# Fitting an antibody to an acidic face of ferredoxin

An acidic protein surface is awkward to grip. Its carboxylates are comfortable in water, and a binder that covers them must offer charges or hydrogen bonds in return. This site, on a ferredoxin from Alphaproteobacteria, mixes such groups with hydrophobic side chains across a helix, strands and loops.

The target sequence: MIEPFRRHIFVCTNKRDGRPACEDHGAKDALARMKEAVNALPPAEREGVRVSAAGCLGRCAQGPVAVAYPAGEWISYESAEELTRFAMDAIKPD

The starting antibody Fv: VH: QITLKESGPTLVKPTQTLTLTCSFSGFSLDTPGMRVGWIRQPPGKALEWLALISWYDGKSHTTSLKTRLTISKDTSKNQVVLTMTNMDPVDTATYYCARRDQNLQEIIGGLDIWGQGTTVTVSS VL: ELVLTQPPSVSAAPGQKVTISCSGSSSKFELYLISWYQQLPGTAPKLLIYDNDERPSGIPDRFSGSKSGTSATLGITGLQTGDEADYYCGTYDKPLRLYVFGGGTELTVL

The two are predicted to dock like this:
Amino acid sequence: MIEPFRRHIFVCTNKRDGRPACEDHGAKDALARMKEAVNALPPAEREGVRVSAAGCLGRCAQGPVAVAYPAGEWISYESAEELTRFAMDAIKPD
Amino acid sequence: QITLKESGPTLVKPTQTLTLTCSFSGFSLDTPGMRVGWIRQPPGKALEWLALISWYDGKSHTTSLKTRLTISKDTSKNQVVLTMTNMDPVDTATYYCARRDQNLQEIIGGLDIWGQGTTVTVSS
Amino acid sequence: ELVLTQPPSVSAAPGQKVTISCSGSSSKFELYLISWYQQLPGTAPKLLIYDNDERPSGIPDRFSGSKSGTSATLGITGLQTGDEADYYCGTYDKPLRLYVFGGGTELTVL
């Protein structure tokens, strides 16, 4: 059995020709800045935390978007700062 | 039930500072994606956006009034406060607060809940 | 800064259909998600349409929204006298973190 991550955050970096998508709003840069902030946490705080780039999450019209599991919480974020704060909130212990 | 209500003085003299409070219930501004903003409407005129504060304490202000506006929140009281300095008779308007939820579980992208508004008259 | 332009007024008879336009000043208008608000006389605005064409719960389907090119449209069918109101389009400008409203359209039902 593959053990699930304690927290898994998917950040959409999808790009579509001729239509709005998450990359059109700088999602890759926001993901990189958020990863840097998560990686700067003490090891105990980031244990079991995974951050993944994802293709289409089905909500590109509301992009840029991210989702955090296991809670299943979505956000349409406006900046790398907001995405980073979402990640920090999502990874807090229960 | 989600509600917002504006409170503050209804009459202000020119040059004074206006402080308005938006008190809300049924949601928390600490919820990721949540935002509360202020809009005004002079008598017989269009809606004018003023300022926004977000769950992560991100703030913005309309460019034309940026130097006169301050927005803050008190999450323990479910309140957002707008301060506007150097009031002038042209600032006479009804002032509204409203929320926007960018947590997409409800998929609501507009200003979905508004307060009833409070009318502020600026007169000597 | 994005400017949203609406006609100042429109009118139609009860039972008819009316459309209200909202045109954007930016070539990037396709990226914006347009909302529509109804303001009945003496009341706060109420959200009618969000994300270009979605209706909140409780809004009847005779209200509809669409967007194409640099223009968005609110459609109202089966007009009722209770629909006399001001209608505003609006959008959130994510880069500036600001809402923008159109100038409003007064609907008269004759």

Every structure here is a computed model, so the binding outcomes are predictions rather than measurements. Numbering runs sequentially along each chain. Antibody residues are marked heavy or light, and all others belong to the target. Each mutant is built on, and compared with, the best design so far: the incumbent.

At the start, heavy W55 and heavy Y56 lie against the target's helix, and CDR-H3 follows a strand. Heavy R35 forms salt bridges with E78 and E82.

## 1. What does heavy N103G do in CDR-H3?

Prediction: The mutant is superior by the score and becomes the incumbent. The asparagine only grazes W74, and glycine grazes W74 and I75. The gains come at heavy I107, which adds a backbone hydrogen bond to Q62 and packing against S76. Glycine's flexibility may let the loop settle more closely.

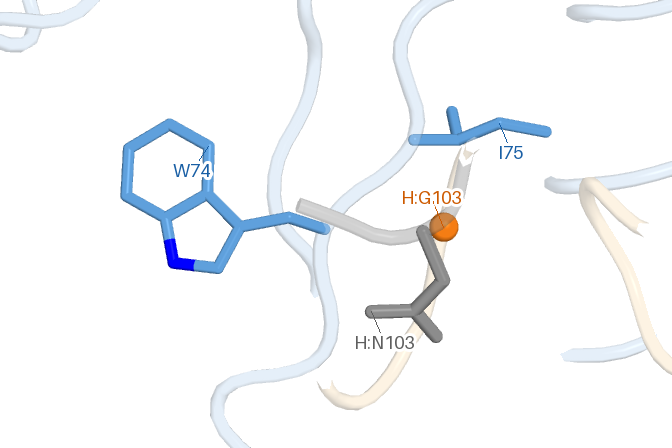
Heavy N103G beside W74 and I75, with the old side chain gray, the new orange and target residues blue. Here and below, any dashes link polar atoms that lie close in one sampled model; the discussion ignores those that don't recur across predictions.

## 2. Does branching matter in heavy L104I?

Prediction: The score is essentially unchanged, and leucine stays. Both isomers rest against E73 and make the same main-chain hydrogen bond with W74.

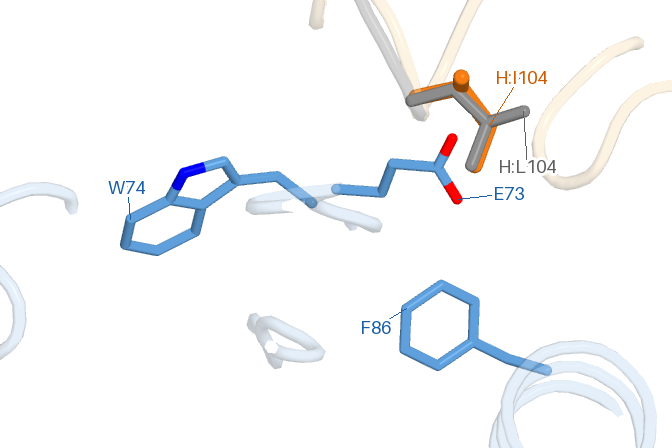
Heavy L104I near E73, W74 and F86.

## 3. What if heavy L104G removes that side chain?

Prediction: Glycine is superior by the score and is carried forward. Packing against E73 goes, but the backbone bond to W74 survives. Heavy Q102 and heavy Q105 gain hydrogen bonds to the backbones of S76 and A71, respectively, and heavy I107 meets W74.

In exchange, heavy Y56 loses its bond to E78, heavy I107 its bond to Q62, and light R97 its packing against E78. A better fit along the strand may outweigh those losses.

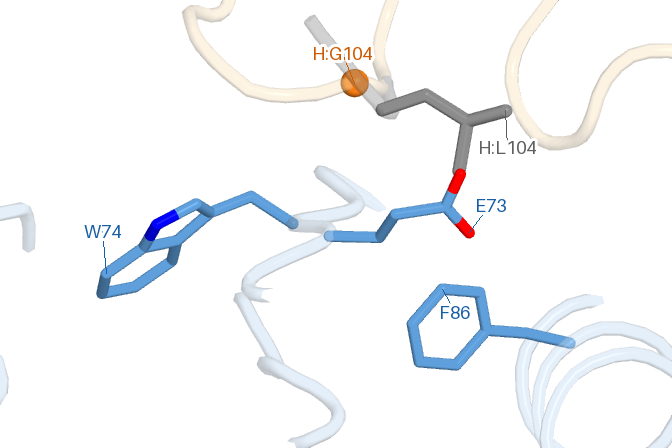
Heavy L104G near E73, W74 and F86.

## 4. How does the shorter amide of heavy Q102N fare?

Prediction: It ties with the incumbent and is not kept. Asparagine preserves both hydrogen bonds to the S76 backbone and adds packing there. Either amide seems able to serve this CDR-H3 position.

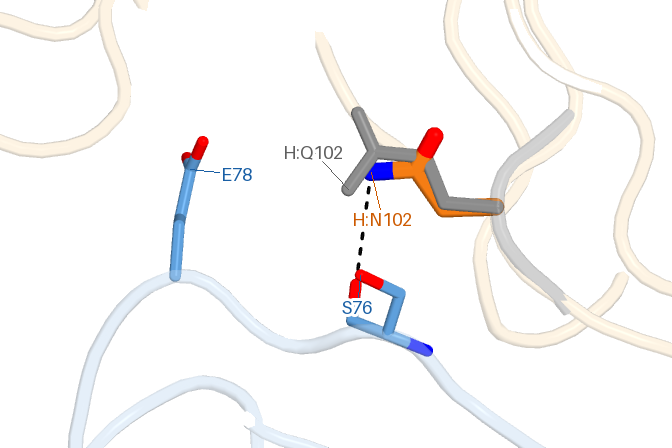
Heavy Q102N with S76 and E78.

## 5. What happens when heavy Y56F drops a hydroxyl?

Prediction: The score holds about level, so tyrosine remains. Both rings sit against E81, E82 and R85 from CDR-H2. The tyrosine's bond to E78 is already gone in mutant 3, which probably leaves the hydroxyl little to do.

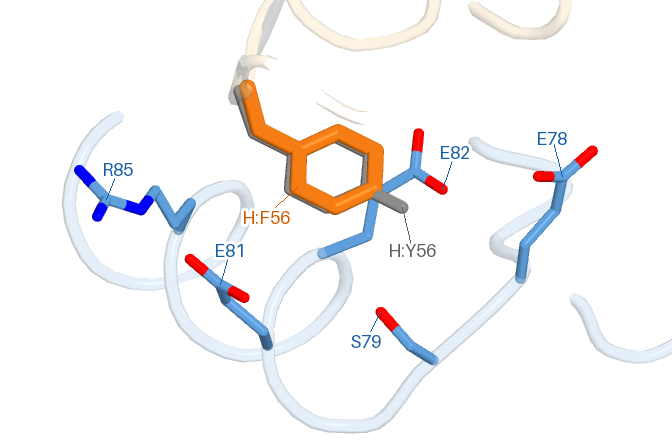
Heavy Y56F with E78, E81, E82 and R85.

## 6. What does removing a charge with light R97L do?

Prediction: The two designs are comparable by the score, and the incumbent stands. CDR-L3 gives up a salt bridge to E78, which leucine only brushes. That bridge appears dispensable, though heavy I107 regains its bond to Q62 and may compensate.

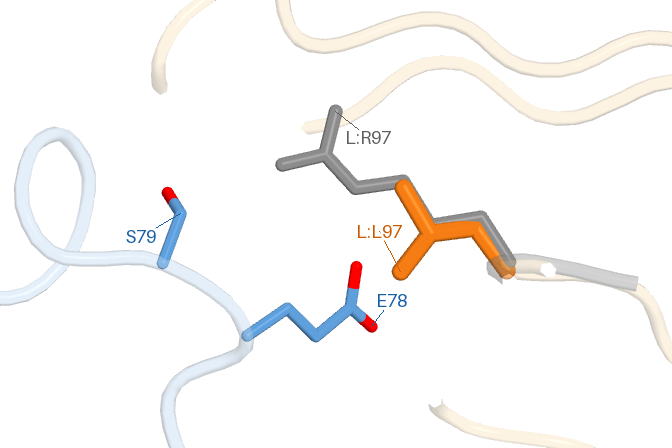
Light R97L beside E78 and S79.

## 7. How do light E30N, light L31I and light K94P work together?

Prediction: By the score, the mutant is far inferior and is discarded. In the incumbent, light E30 skims R19 and P20, and light L31 leans on P20. Light K94 hydrogen-bonds to S76 and the backbones of Q62, G63 and Y77.

The mutant cannot be placed reliably on the target. Proline could not donate lysine's hydrogen bonds, but none of these mutations is tested alone.

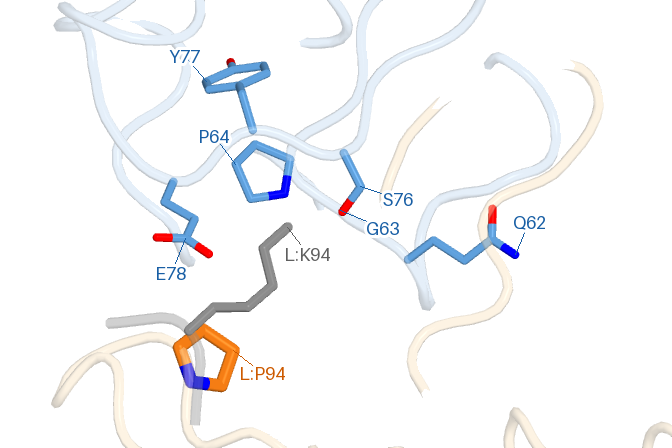
Light K94P laid onto the incumbent's pose, near Q62, G63, S76 and Y77.

## 8. What comes of heavy Y56F, heavy G109H and light Y92R?

Prediction: This combination is superior by the score, and all three mutations enter the incumbent. Heavy F56 keeps the helix packing. Heavy H109 reaches Q62 and hydrogen-bonds to S76, where glycine has no steady contact. Light R92 replaces tyrosine's hydrogen bond to E78 with a salt bridge, and heavy R100 gains one there too.

Meanwhile, light K94 loses its bond to Q62, and light L33 its packing against A61. Since heavy Y56F alone is neutral, the histidine, the arginine or their combination probably supplies the gain.

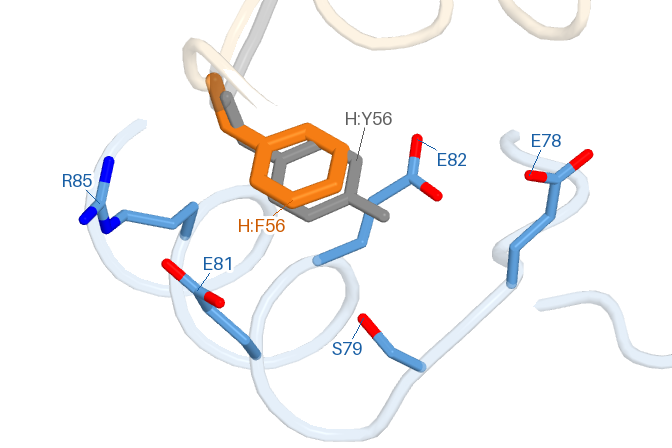
Heavy Y56F with E78, S79, E81, E82 and R85.

## 9. What follows from heavy G33L, heavy W55N and light L33I?

Prediction: The result is far inferior by the score, and the incumbent stays. No dependable complex emerges. Heavy W55 normally spans I75, E82, R85 and F86 and hydrogen-bonds to E82, a surface too broad for asparagine. Heavy G33 and light L33 make only glancing contacts. Losing the tryptophan is a plausible cause, but so is crowding from heavy L33.

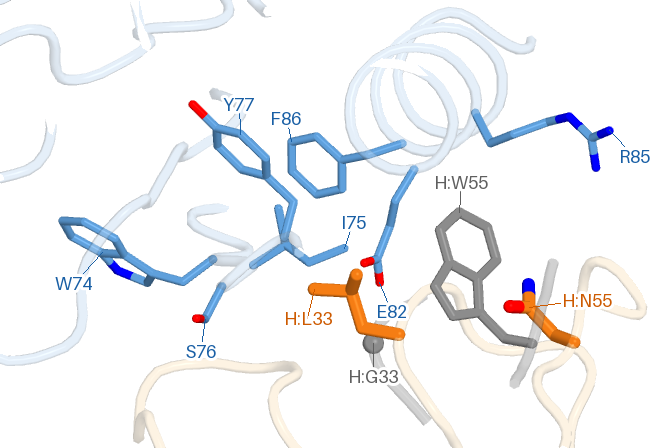
Heavy W55N and heavy G33L laid onto the incumbent's pose, near I75, E82, R85 and F86.

## 10. How does the strand receive heavy G104D?

Prediction: Aspartate is far inferior by the score, so glycine stays. The backbone bond with W74 persists, but the new carboxylate sits close to E73, and heavy P32 loses contact with D89. Repulsion between the neighbouring acids is the likely problem.

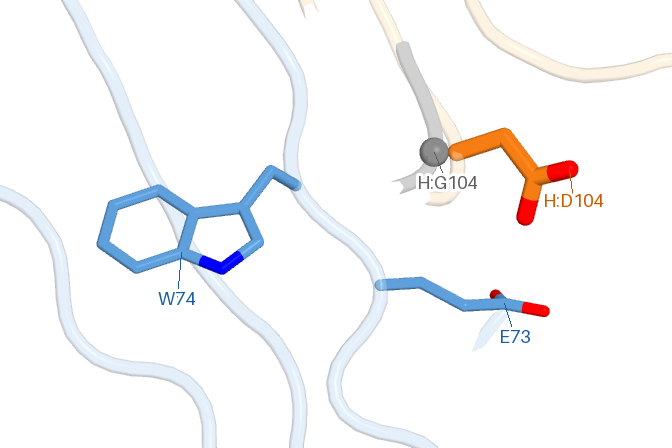
Heavy G104D beside E73 and W74.

## 11. What does heavy P32Y bring to CDR-H1?

Prediction: It is inferior by the score and is set aside. Proline touches D89, while tyrosine also reaches E73 and F86 and hydrogen-bonds to the A90 backbone. Light L31 gains contact with H25, and heavy I107 loses its packing against W74. The contacts do not readily explain the decline, though proline may help shape the loop.

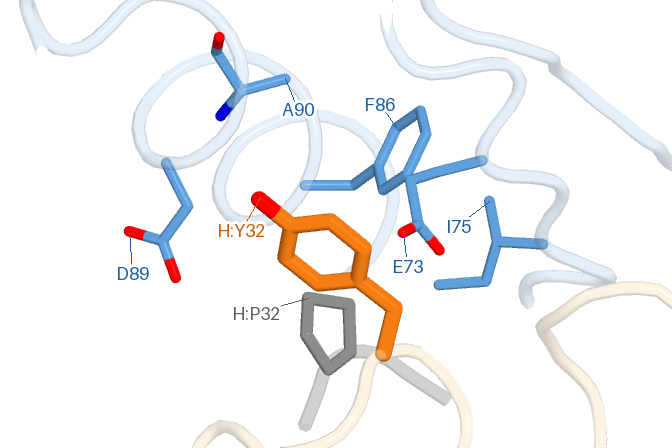
Heavy P32Y among E73, F86, D89 and A90.

## 12. Does the target notice heavy I107L?

Prediction: The score hardly moves, and isoleucine is retained. Leucine keeps the backbone bond to Q62 and covers the same patch of Q62, W74, I75 and S76. Either hydrophobic shape seems to fit.

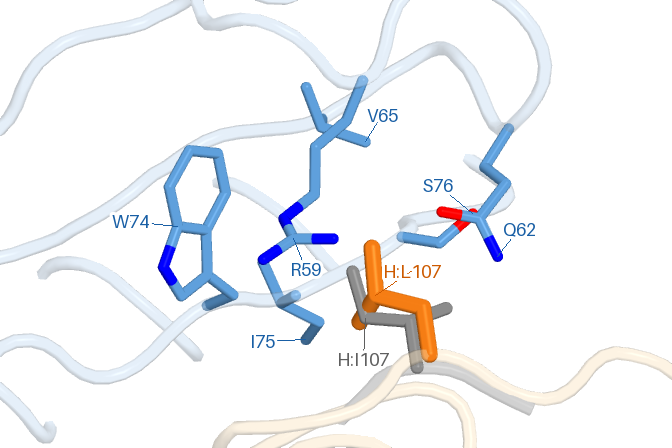
Heavy I107L against Q62, W74, I75 and S76.

## 13. What about heavy P32V, heavy G33D and heavy Q105Y?

Prediction: Far inferior by the score, this mutant is dropped. Its placement is uncertain, so only the old contacts are known: heavy P32 against D89, heavy G33 close to I75 and E82, and heavy Q105 bonded to the G72 backbone. An aspartate near E82 could be repelled, although the three effects cannot be separated.

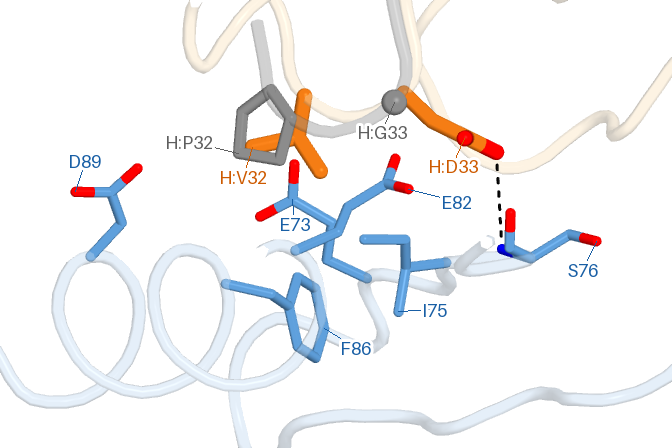
Heavy P32V and heavy G33D near I75, E82 and D89.

## 14. How does heavy P32R combine with heavy F56Y and heavy G103N?

Prediction: The trio is far inferior by the score and is not adopted. The model finds no trustworthy arrangement. Arginine might seem a natural partner for D89, but it replaces the proline, while heavy G103N undoes an earlier gain. Either could contribute, whereas the ring swap is neutral in mutant 5.

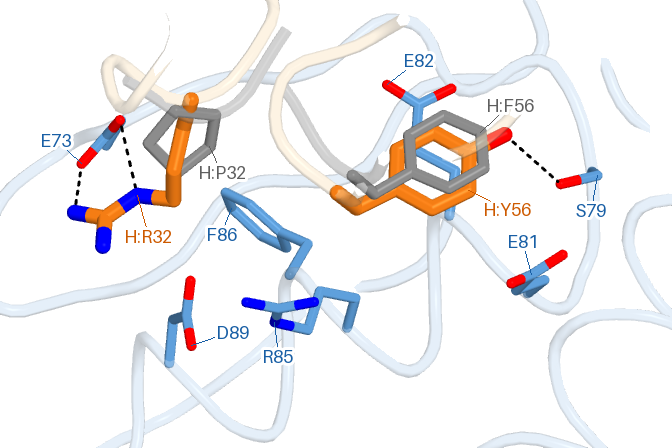
Heavy F56Y and heavy P32R near E81, E82, R85 and D89.

## 15. How does the helix respond to heavy F56R?

Prediction: By the score, arginine is far inferior, and phenylalanine stays. Arginine still lies against E82 and R85, but it loses E81 and brings its positive charge close to R85. That local repulsion probably matters more than the site's overall acidity.

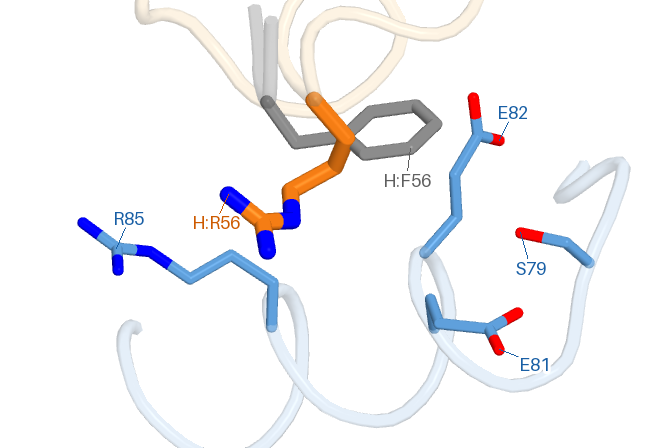
Heavy F56R with E81, E82 and R85.

## 16. What changes with light K94N?

Prediction: The mutant is on a par with the incumbent, which stays. By now the lysine only skims G63 and P64, and asparagine is similarly loose beside H25 and E78. Light E30 gains packing against P20 without evident benefit.

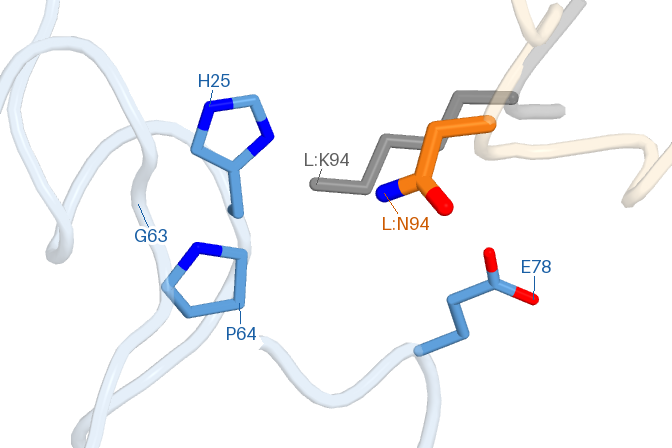
Light K94N near H25, G63, P64 and E78.

## 17. What does adding a ring with heavy G33F do?

Prediction: The mutation is far inferior by the score and is rejected. Glycine lies just within reach of I75 and E82, and with phenylalanine the complex cannot be modelled confidently. The position probably needs glycine's small size or backbone freedom, which would also fit mutants 9 and 13.

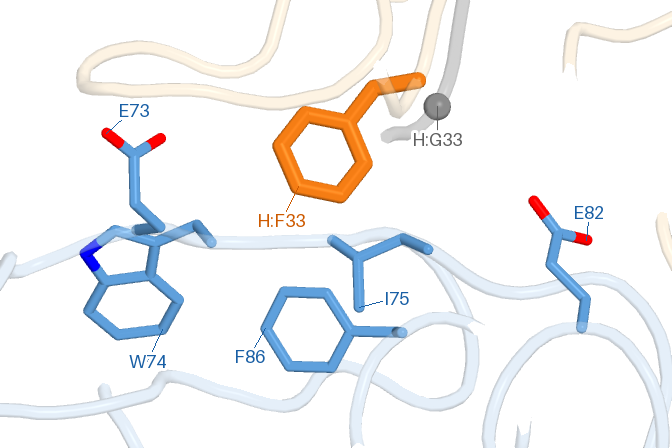
Heavy G33F near I75, E82 and F86.

## 18. How do heavy Q102Y, heavy H109T and light K94V fare?

Prediction: Together they are far inferior by the score, and the incumbent holds. No reliable pose shows their contacts. Heavy Q102 normally hydrogen-bonds to S76 and E78, and heavy H109 engages Q62 and S76. With light K94 so loosely involved, the heavy mutations are likelier causes, but neither is isolated.

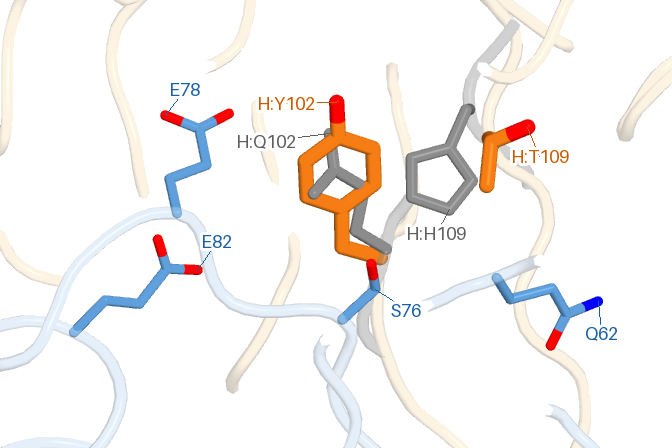
Heavy Q102Y and heavy H109T with Q62, S76 and E78.

## The resulting design

Mutant 8 is the overall best, carrying heavy Y56F, heavy N103G, heavy L104G, heavy G109H and light Y92R. It is far superior to the start by the score, and its predicted interface is moderately confident.

Its sequence: VH: QITLKESGPTLVKPTQTLTLTCSFSGFSLDTPGMRVGWIRQPPGKALEWLALISWFDGKSHTTSLKTRLTISKDTSKNQVVLTMTNMDPVDTATYYCARRDQGGQEIIHGLDIWGQGTTVTVSS VL: ELVLTQPPSVSAAPGQKVTISCSGSSSKFELYLISWYQQLPGTAPKLLIYDNDERPSGIPDRFSGSKSGTSATLGITGLQTGDEADYYCGTRDKPLRLYVFGGGTELTVL

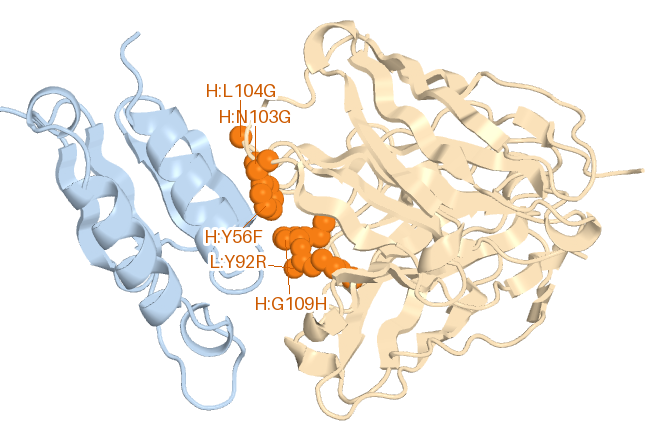
The final complex, with the target pale blue, the binder pale orange and side chains that differ from the start as orange spheres.

## What this target wants

Along the strand, the predictions favor backbone pairing with W74 and S76, with glycines at heavy 103 and 104. An amide suits heavy 102, and isoleucine or leucine suits heavy 107.

On the helix, they favor aromatic packing: tryptophan at heavy 55 and phenylalanine or tyrosine at heavy 56, with heavy P32 and heavy G33 left intact. Around E78, the best model places arginines at heavy 35, heavy 100 and light 92, while histidine at heavy 109 engages Q62 and S76. Their individual contributions remain unresolved. Light 97 tolerates leucine and light 94 asparagine in the designs where each is tried.

The predictions argue against an acid beside E73, a positive charge beside R85 and bulk at heavy 33. They favor matching each charge to its immediate neighbours, and they do not reward extra contacts for their own sake.